# Engineering a nanobody against a Streptomyces DUF7739 protein

The target is a DUF7739 domain-containing protein from Streptomyces.

Target sequence: MGINISHGSNPWGQERLSYTSHANLGKQIAHVLTSSDWRKIQHLFTGRLPDDLLISPAQAGQIADVFAKAAQHPKMPRDWADTVRRWSAAGYRASQNGEPWSWS

Starting nanobody, numbered sequentially along the chain: QVQLQESGGGLVQAGGSLRLSCTTSGFSSYLHRLSWFRQAPGEEREFVGAIYVKQGIIYYADSVKGRFTISRDNAKNTFYLQMNSLKTEDTAVYYCAAVYIFKDPSGNKDHKFYWGQGTQVTVSS

Predicted structure:
Amino acid sequence: MGINISHGSNPWGQERLSYTSHANLGKQIAHVLTSSDWRKIQHLFTGRLPDDLLISPAQAGQIADVFAKAAQHPKMPRDWADTVRRWSAAGYRASQNGEPWSWS
Amino acid sequence: QVQLQESGGGLVQAGGSLRLSCTTSGFSSYLHRLSWFRQAPGEEREFVGAIYVKQGIIYYADSVKGRFTISRDNAKNTFYLQMNSLKTEDTAVYYCAAVYIFKDPSGNKDHKFYWGQGTQVTVSS
């Protein structure tokens, strides 16, 4: 059971993560963000993720900004920071290319 | 086994039109995304456009927006790439590619990716 995160430029998708790892990462991200920033992205981590979430290019850029903040926080563990940095980069690419960003 | 088969390639003059087809076999209800890519000699494969099948959302690379259109037939097993206002730089082998999401008996999801074999499009001046 897991999440596949992708946009159209990569035929295999950019990231795959187990639901357990995804949930644990969400808790760490929430820990290092302000409440305001967390509210912008919490729907990606809380509740049951839809099987097929499609994020608009504009939202992908906004979410990428929040992921970048979380990744640079001093209390973000290094391995998690690397993952969140890759997610931020993927969201920026989706936004710049005008591509939907799929979380499935 | 899933198979993708492209057809409709050929030689066309610049400014002309051509329609490519991609026939998908098996498990059509599990099809998540159908994409078109192209590859010119000596270059990396380039994204052209895609449809997210469940949502019906279609998007295109900037280089083809307004000229190319993706659609699906009523039987839902064939996808089309309508290419209009063709330019010599559109010359390439065109591939369809698909992502399927399968569920095993335990409910675990597995994303499978498939390429077609490609069809040549040549746009002459």

All structures and binding outcomes described here are computational predictions, not assay measurements.

## 1. K109R

The CDR3 mutation K109R leaves predicted binding about the same. The binder's Lys109 hydrogen-bonds to the backbone of target Ser104. Arginine keeps that bond, forms a salt bridge with target Asp51, and both packs against and hydrogen-bonds to target Tyr19. These additions bring no clear benefit, so the starting design remains the parent sequence.

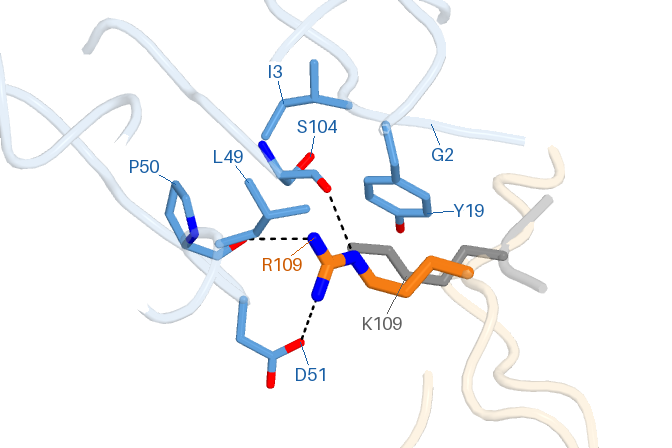
K109R near target Tyr19, Asp51 and Ser104, with the old side chain in gray, the new one in orange and target residues in blue. Only one of the repeated predictions is pictured each time, with dashes for its possible hydrogen bonds; only those that persist from model to model count as bonds in the text.

## 2. Y59N

Y59N, in CDR2, is predicted to improve binding. Tyrosine hydrogen-bonds to the backbone of target Gly8 and lies against Gly8, Glu99 and Pro100, whereas asparagine touches only Pro100. Lost contacts do not explain a gain, but the large ring may fit poorly between these target loops. The mutant becomes the parent sequence.

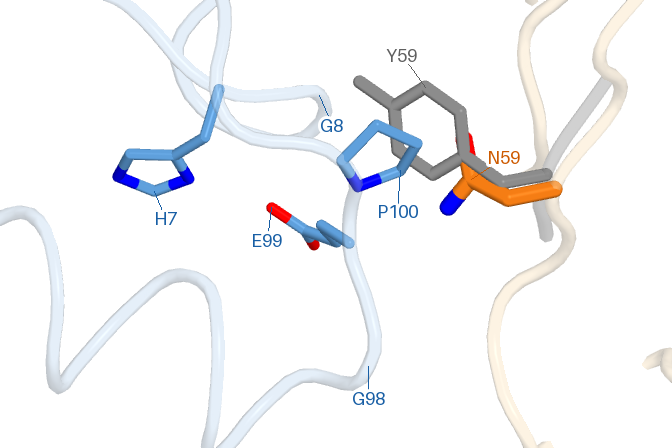
Y59N beside target Gly8, Glu99 and Pro100.

## 3. R33W

With R33W in CDR1, the mutant ranks far lower. Arg33 hydrogen-bonds to target Ser6 and to the backbone of Pro11, and also rests against that proline. The mutant cannot be placed reliably on the target, perhaps because a rigid indole cannot reproduce arginine's flexible, polar reach. Arg33 stays.

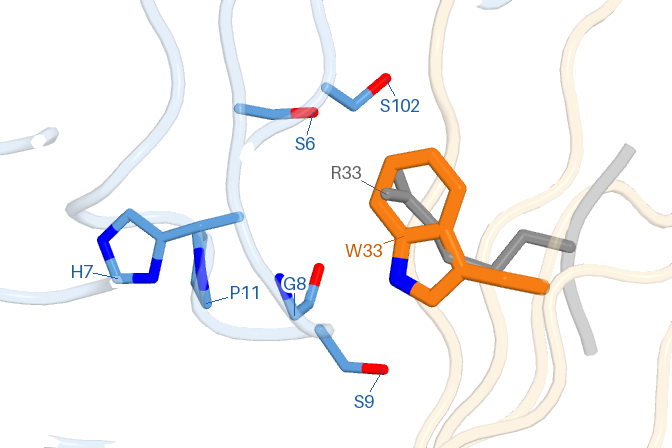
R33W near target Ser6 and Pro11.

## 4. N108I

The CDR3 mutation N108I is predicted to be tolerated, with little change in rank. Asparagine and isoleucine both lie against target Met1, and the binder's His111 gains contact with target Arg16. Added hydrophobicity alone seems to offer little here, and the mutation is not kept.

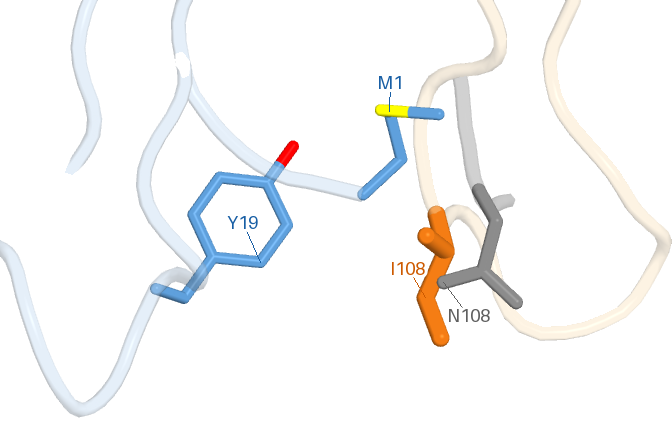
N108I beside target Met1 and Tyr19.

## 5. K103N and K109W

Together, K103N and K109W have a strongly negative predicted effect. In the current parent sequence, both CDR3 lysines form salt bridges with target Asp51, and Lys109 also bonds to the backbone of target Ser104. No convincing complex emerges for the mutant. Removing positive charge beside an acidic loop is a plausible cause, though neither mutation can be blamed individually. Both lysines remain.

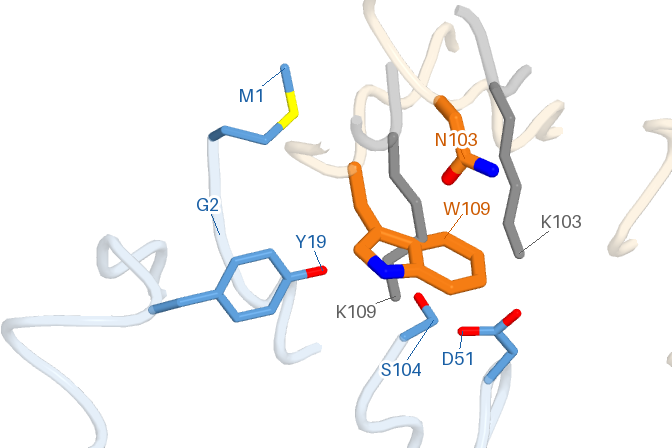
K103N and K109W, with the mutant laid onto the parent's pose, near target Tyr19, Asp51 and Ser104.

## 6. K109R and F113H

Pairing K109R with F113H in CDR3 is predicted to impair binding severely. The parent's Phe113 packs against target Trp12 and Arg16, while Lys109 engages target Asp51 and Ser104. The mutant's position is too uncertain to assign new contacts. Because K109R was tolerated in the starting design, suspicion falls on the smaller, more polar histidine or on the combination. Neither mutation is kept.

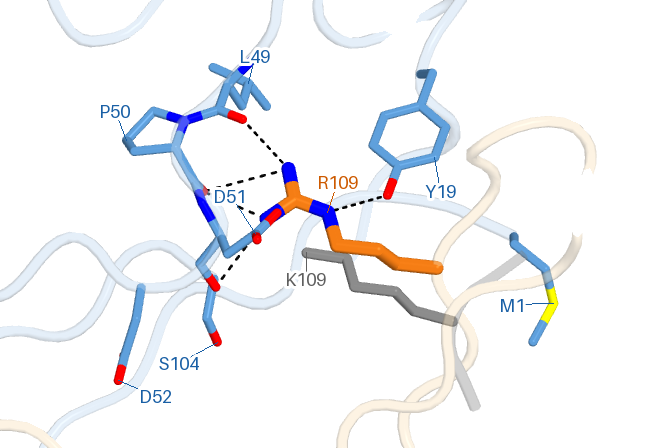
K109R near target Tyr19, Asp51, Asp52 and Ser104.

## 7. Q55F and I57V

The mutant carrying Q55F and I57V in CDR2 is expected to be a stronger binder. Gln55 hydrogen-bonds to the backbone of target Asp52 and touches Leu54. Phenylalanine gives up the bond but spreads across Asp52, Leu53 and Leu54, while valine preserves isoleucine's contact with Leu54. Elsewhere, the binder's Lys109 leaves target Asp51 and Ser104 to pair with Asp52.

An aromatic ring plausibly suits this leucine-bearing strand, although the contributions of the two mutations cannot be separated. Both enter the parent sequence.

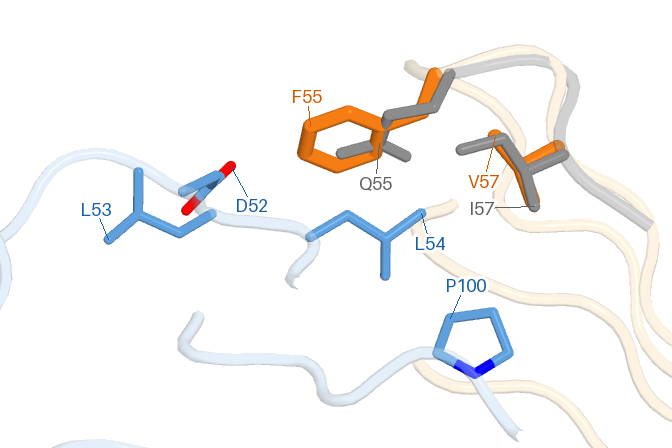
Q55F and I57V beside target Asp52, Leu53 and Leu54.

## 8. H32K, S106D and F113H

Combining H32K in CDR1 with S106D and F113H in CDR3 gives a mutant that ranks lower. Lys32 keeps histidine's hydrogen bond to target Ser102 and adds one to Ser104. Binder position 106 makes no lasting contact in either form, and His113 touches target Pro11 as well as Trp12. Although the binder's Tyr30 and Lys54 gain bonds to target Asp52, Arg33 loses its hold on target Ser6 and Pro11. That loss may outweigh the gains, and the parent sequence is unchanged.

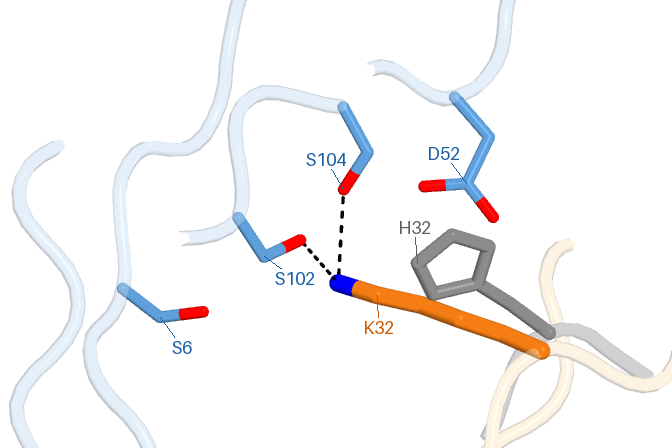
H32K near target Ser102 and Ser104.

## 9. R33M, F113D and Y114W

R33M, F113D and Y114W are together predicted to be highly damaging. Methionine cannot make Arg33's hydrogen bonds to target Ser6 and Pro11, and aspartate puts a charge where Phe113 meets target Trp12. The binder's Tyr114 only grazes that tryptophan. Either of the first two changes could explain why no dependable binding mode is found, but none is isolated. All three are discarded.

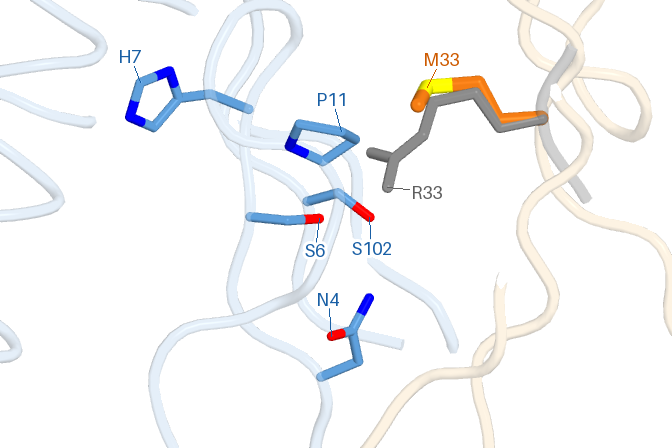
R33M, with the mutant laid onto the parent's pose, near target Ser6 and Pro11.

## 10. N59Y

The reversion N59Y ranks far lower than the parent sequence. Asparagine now touches target Glu99 and Pro100, and tyrosine retains these contacts while adding Gly8. As in mutant 2, the smaller residue is favored despite touching less of the target, which suggests that fit matters more than coverage here. Asn59 stays.

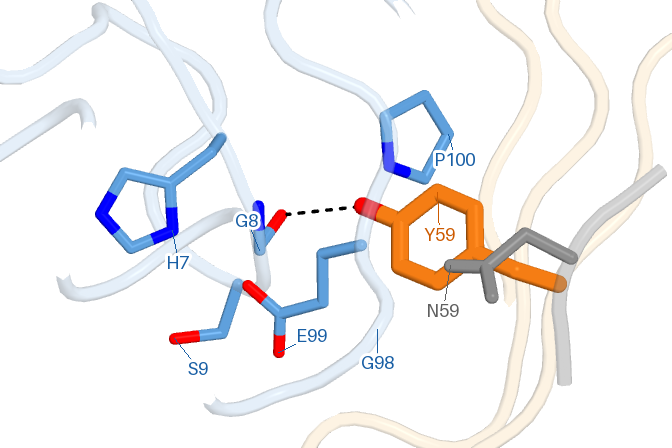
N59Y beside target Gly8, Glu99 and Pro100.

## 11. H32F, S106Y and N108Y

The predicted effect of H32F, S106Y and N108Y is positive. In CDR1, Phe32 exchanges histidine's hydrogen bond to target Ser102 for packing against Ser102 and Ser104. In CDR3, Tyr106 brushes target Leu49, where serine had no steady contact. Asn108 only skimmed target Tyr19, but Tyr108 settles against Met1, Tyr19 and Leu49. Broader aromatic coverage probably helps, though the credit belongs to the set. All three join the parent sequence.

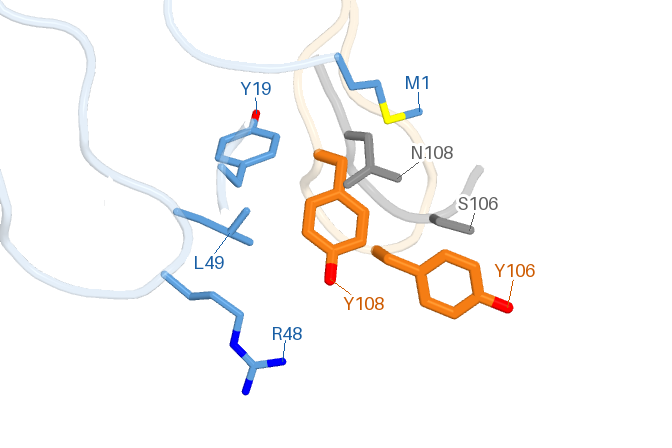
N108Y and S106Y near target Met1, Tyr19 and Leu49.

## 12. D104G

D104G, in CDR3, is expected to give a much weaker binder. The binder's Asp104 rests against target Met1, and glycine loses this contact. In addition, Tyr108 parts from target Tyr19 and Leu49, and the binder's Lys54 loses its salt bridge to target Asp52. These wider losses suggest that glycine's flexibility unsettles the loop. Asp104 is retained.

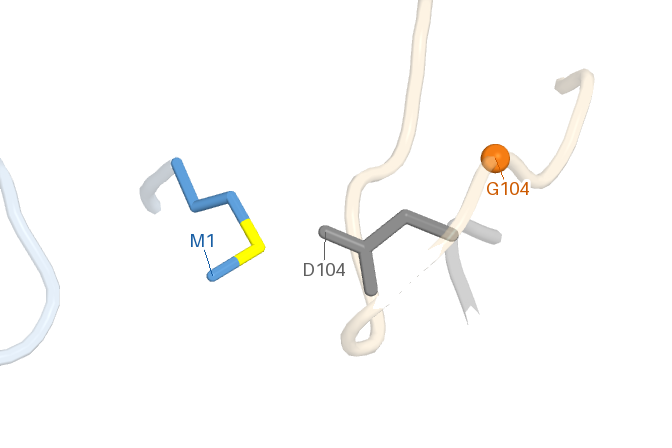
D104G beside target Met1.

## 13. K109M

K109M is predicted to impair binding greatly. In this parent sequence, Lys109 forms a salt bridge with target Asp52, hydrogen-bonds to the backbone of Pro50, and bonds through its own backbone to Tyr19. Methionine is similar in shape but uncharged, and the mutant has no well-defined placement. The positive tip therefore appears important, and lysine stays.

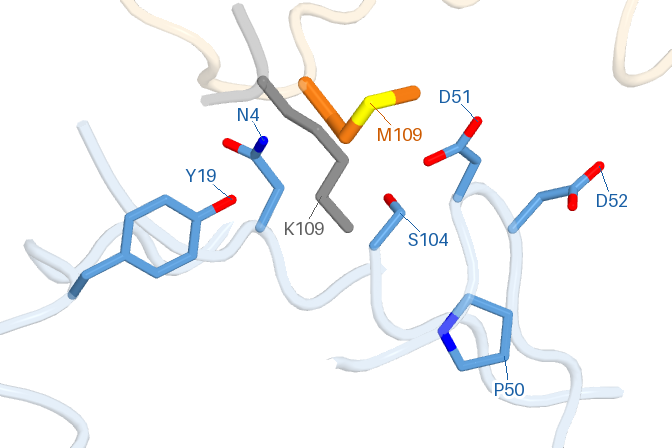
K109M near target Tyr19, Pro50 and Asp52.

## 14. S28T, R33Q and F102L

A mutant with S28T and R33Q in CDR1 and F102L in CDR3 ranks about level with the parent sequence. Binder positions 28 and 102 make no persistent target contact before or after mutation. Glutamine loses Arg33's hydrogen bond to target Ser6 without replacing it, at no evident net cost in this combination. The mutations are not carried forward.

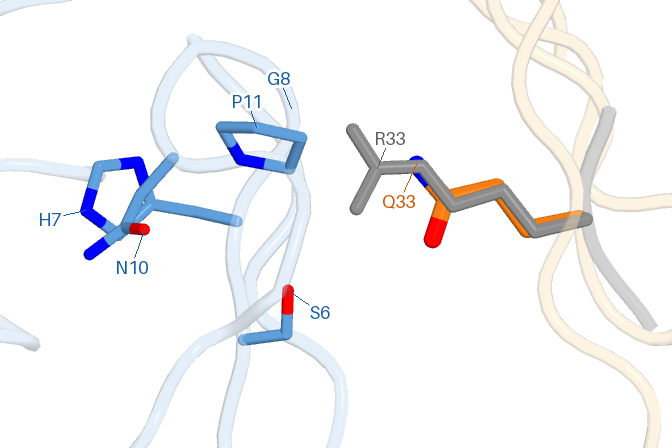
R33Q near target Ser6, Gly8 and Pro11.

## 15. N59W and K109T

For N59W with K109T, the predicted effect is strongly negative. Tryptophan adds bulk where Asn59 meets target Pro100, and threonine lacks the length and charge with which Lys109 engages target Pro50 and Asp52. The model yields no trustworthy complex. Earlier mutants at both positions suggest that either change could be responsible, and both are dropped.

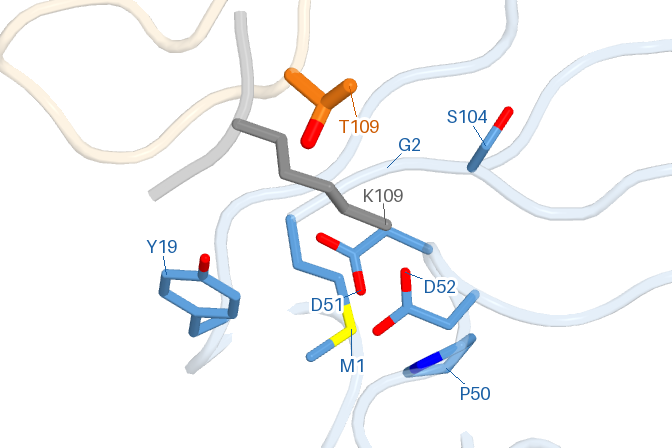
K109T near target Tyr19, Pro50 and Asp52.

## 16. R33Q

On its own, R33Q ranks far lower. Glutamine loses the bond to target Ser6 and only just reaches Ser9. The binder's Phe47 also leaves target Gly8, while Lys109 and His111 lose their bonds to the backbones of target Pro50 and Ser104, respectively. Comparison with mutant 14 suggests that S28T, F102L or both compensate for R33Q, although the contacts do not show how. Arg33 is kept.

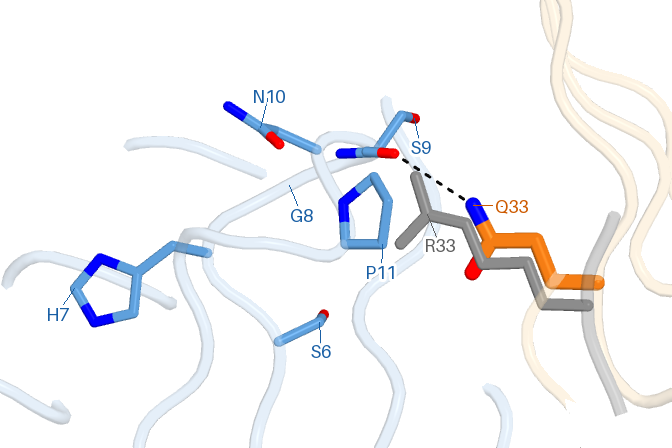
R33Q beside target Ser6, Ser9 and Pro11.

## 17. R33I and K109R

R33I combined with K109R is predicted to be very damaging. Isoleucine trades the hydrogen bond to target Ser6 for packing against Pro11, and the binder's Phe37 and Ala97 gain contact with target Trp12. Arg109 preserves lysine's interactions and also touches target Asp51. Losing Arg33 is thus the likelier cause, though it is not isolated here. The parent sequence stands.

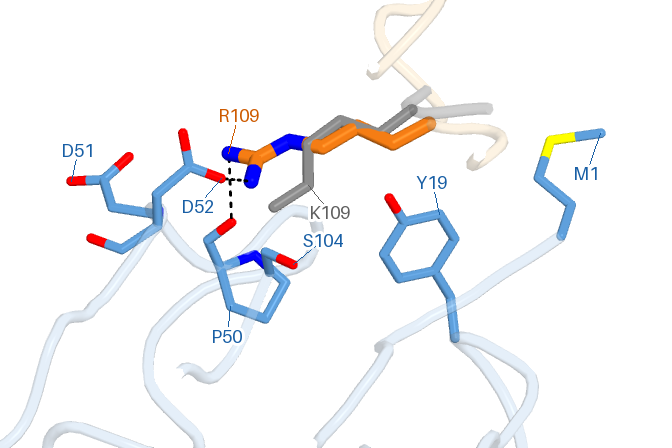
K109R near target Tyr19, Pro50, Asp51 and Asp52.

## The final design

The best design is mutant 11, which carries H32F, Q55F, I57V, Y59N, S106Y and N108Y. It ranks far higher than the starting nanobody, and its interface is predicted with moderate confidence.

Final sequence: QVQLQESGGGLVQAGGSLRLSCTTSGFSSYLFRLSWFRQAPGEEREFVGAIYVKFGVINYADSVKGRFTISRDNAKNTFYLQMNSLKTEDTAVYYCAAVYIFKDPYGYKDHKFYWGQGTQVTVSS

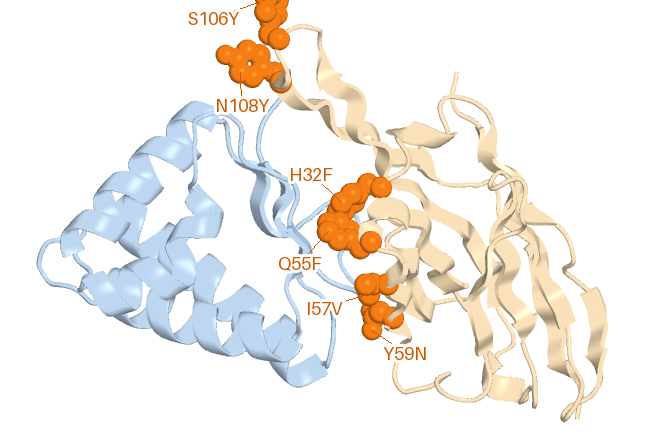
The final complex, with the target in pale blue, the binder in pale orange and side chains that differ from the start as orange spheres.

## What this target wants from a binder

The predictions favor positive charge beside the target's acidic Asp51–Asp52 loop, supplied by the binder's Lys54 and Lys109. Arginine at 109 is tolerated when tried alone, but every mutant with an uncharged residue there ranks far lower. Arg33, which hydrogen-bonds to target Ser6, is also preferred, and its replacement is tolerated only as glutamine alongside S28T and F102L.

Around these polar contacts, the models favor aromatic packing. The binder's Phe55 covers target Asp52 to Leu54, with Tyr52 and Val57 also against Leu54. Phe32 lies over target Ser102 and Ser104, and Tyr108 meets target Met1, Tyr19 and Leu49. The new rings arrived in groups of mutations, so their individual worth is uncertain. The binder's Phe37, Phe47, Phe113 and Trp115 cover the target loop from Gly8 to Trp12.

The predictions argue against a large ring at binder position 59, where asparagine is preferred, and against glycine at 104. Polar replacements for Phe113 also look unfavorable, though they appear only in combinations. Extra contacts alone do not ensure better predicted binding, so the favored side chain is one that suits its site while preserving the interactions around it.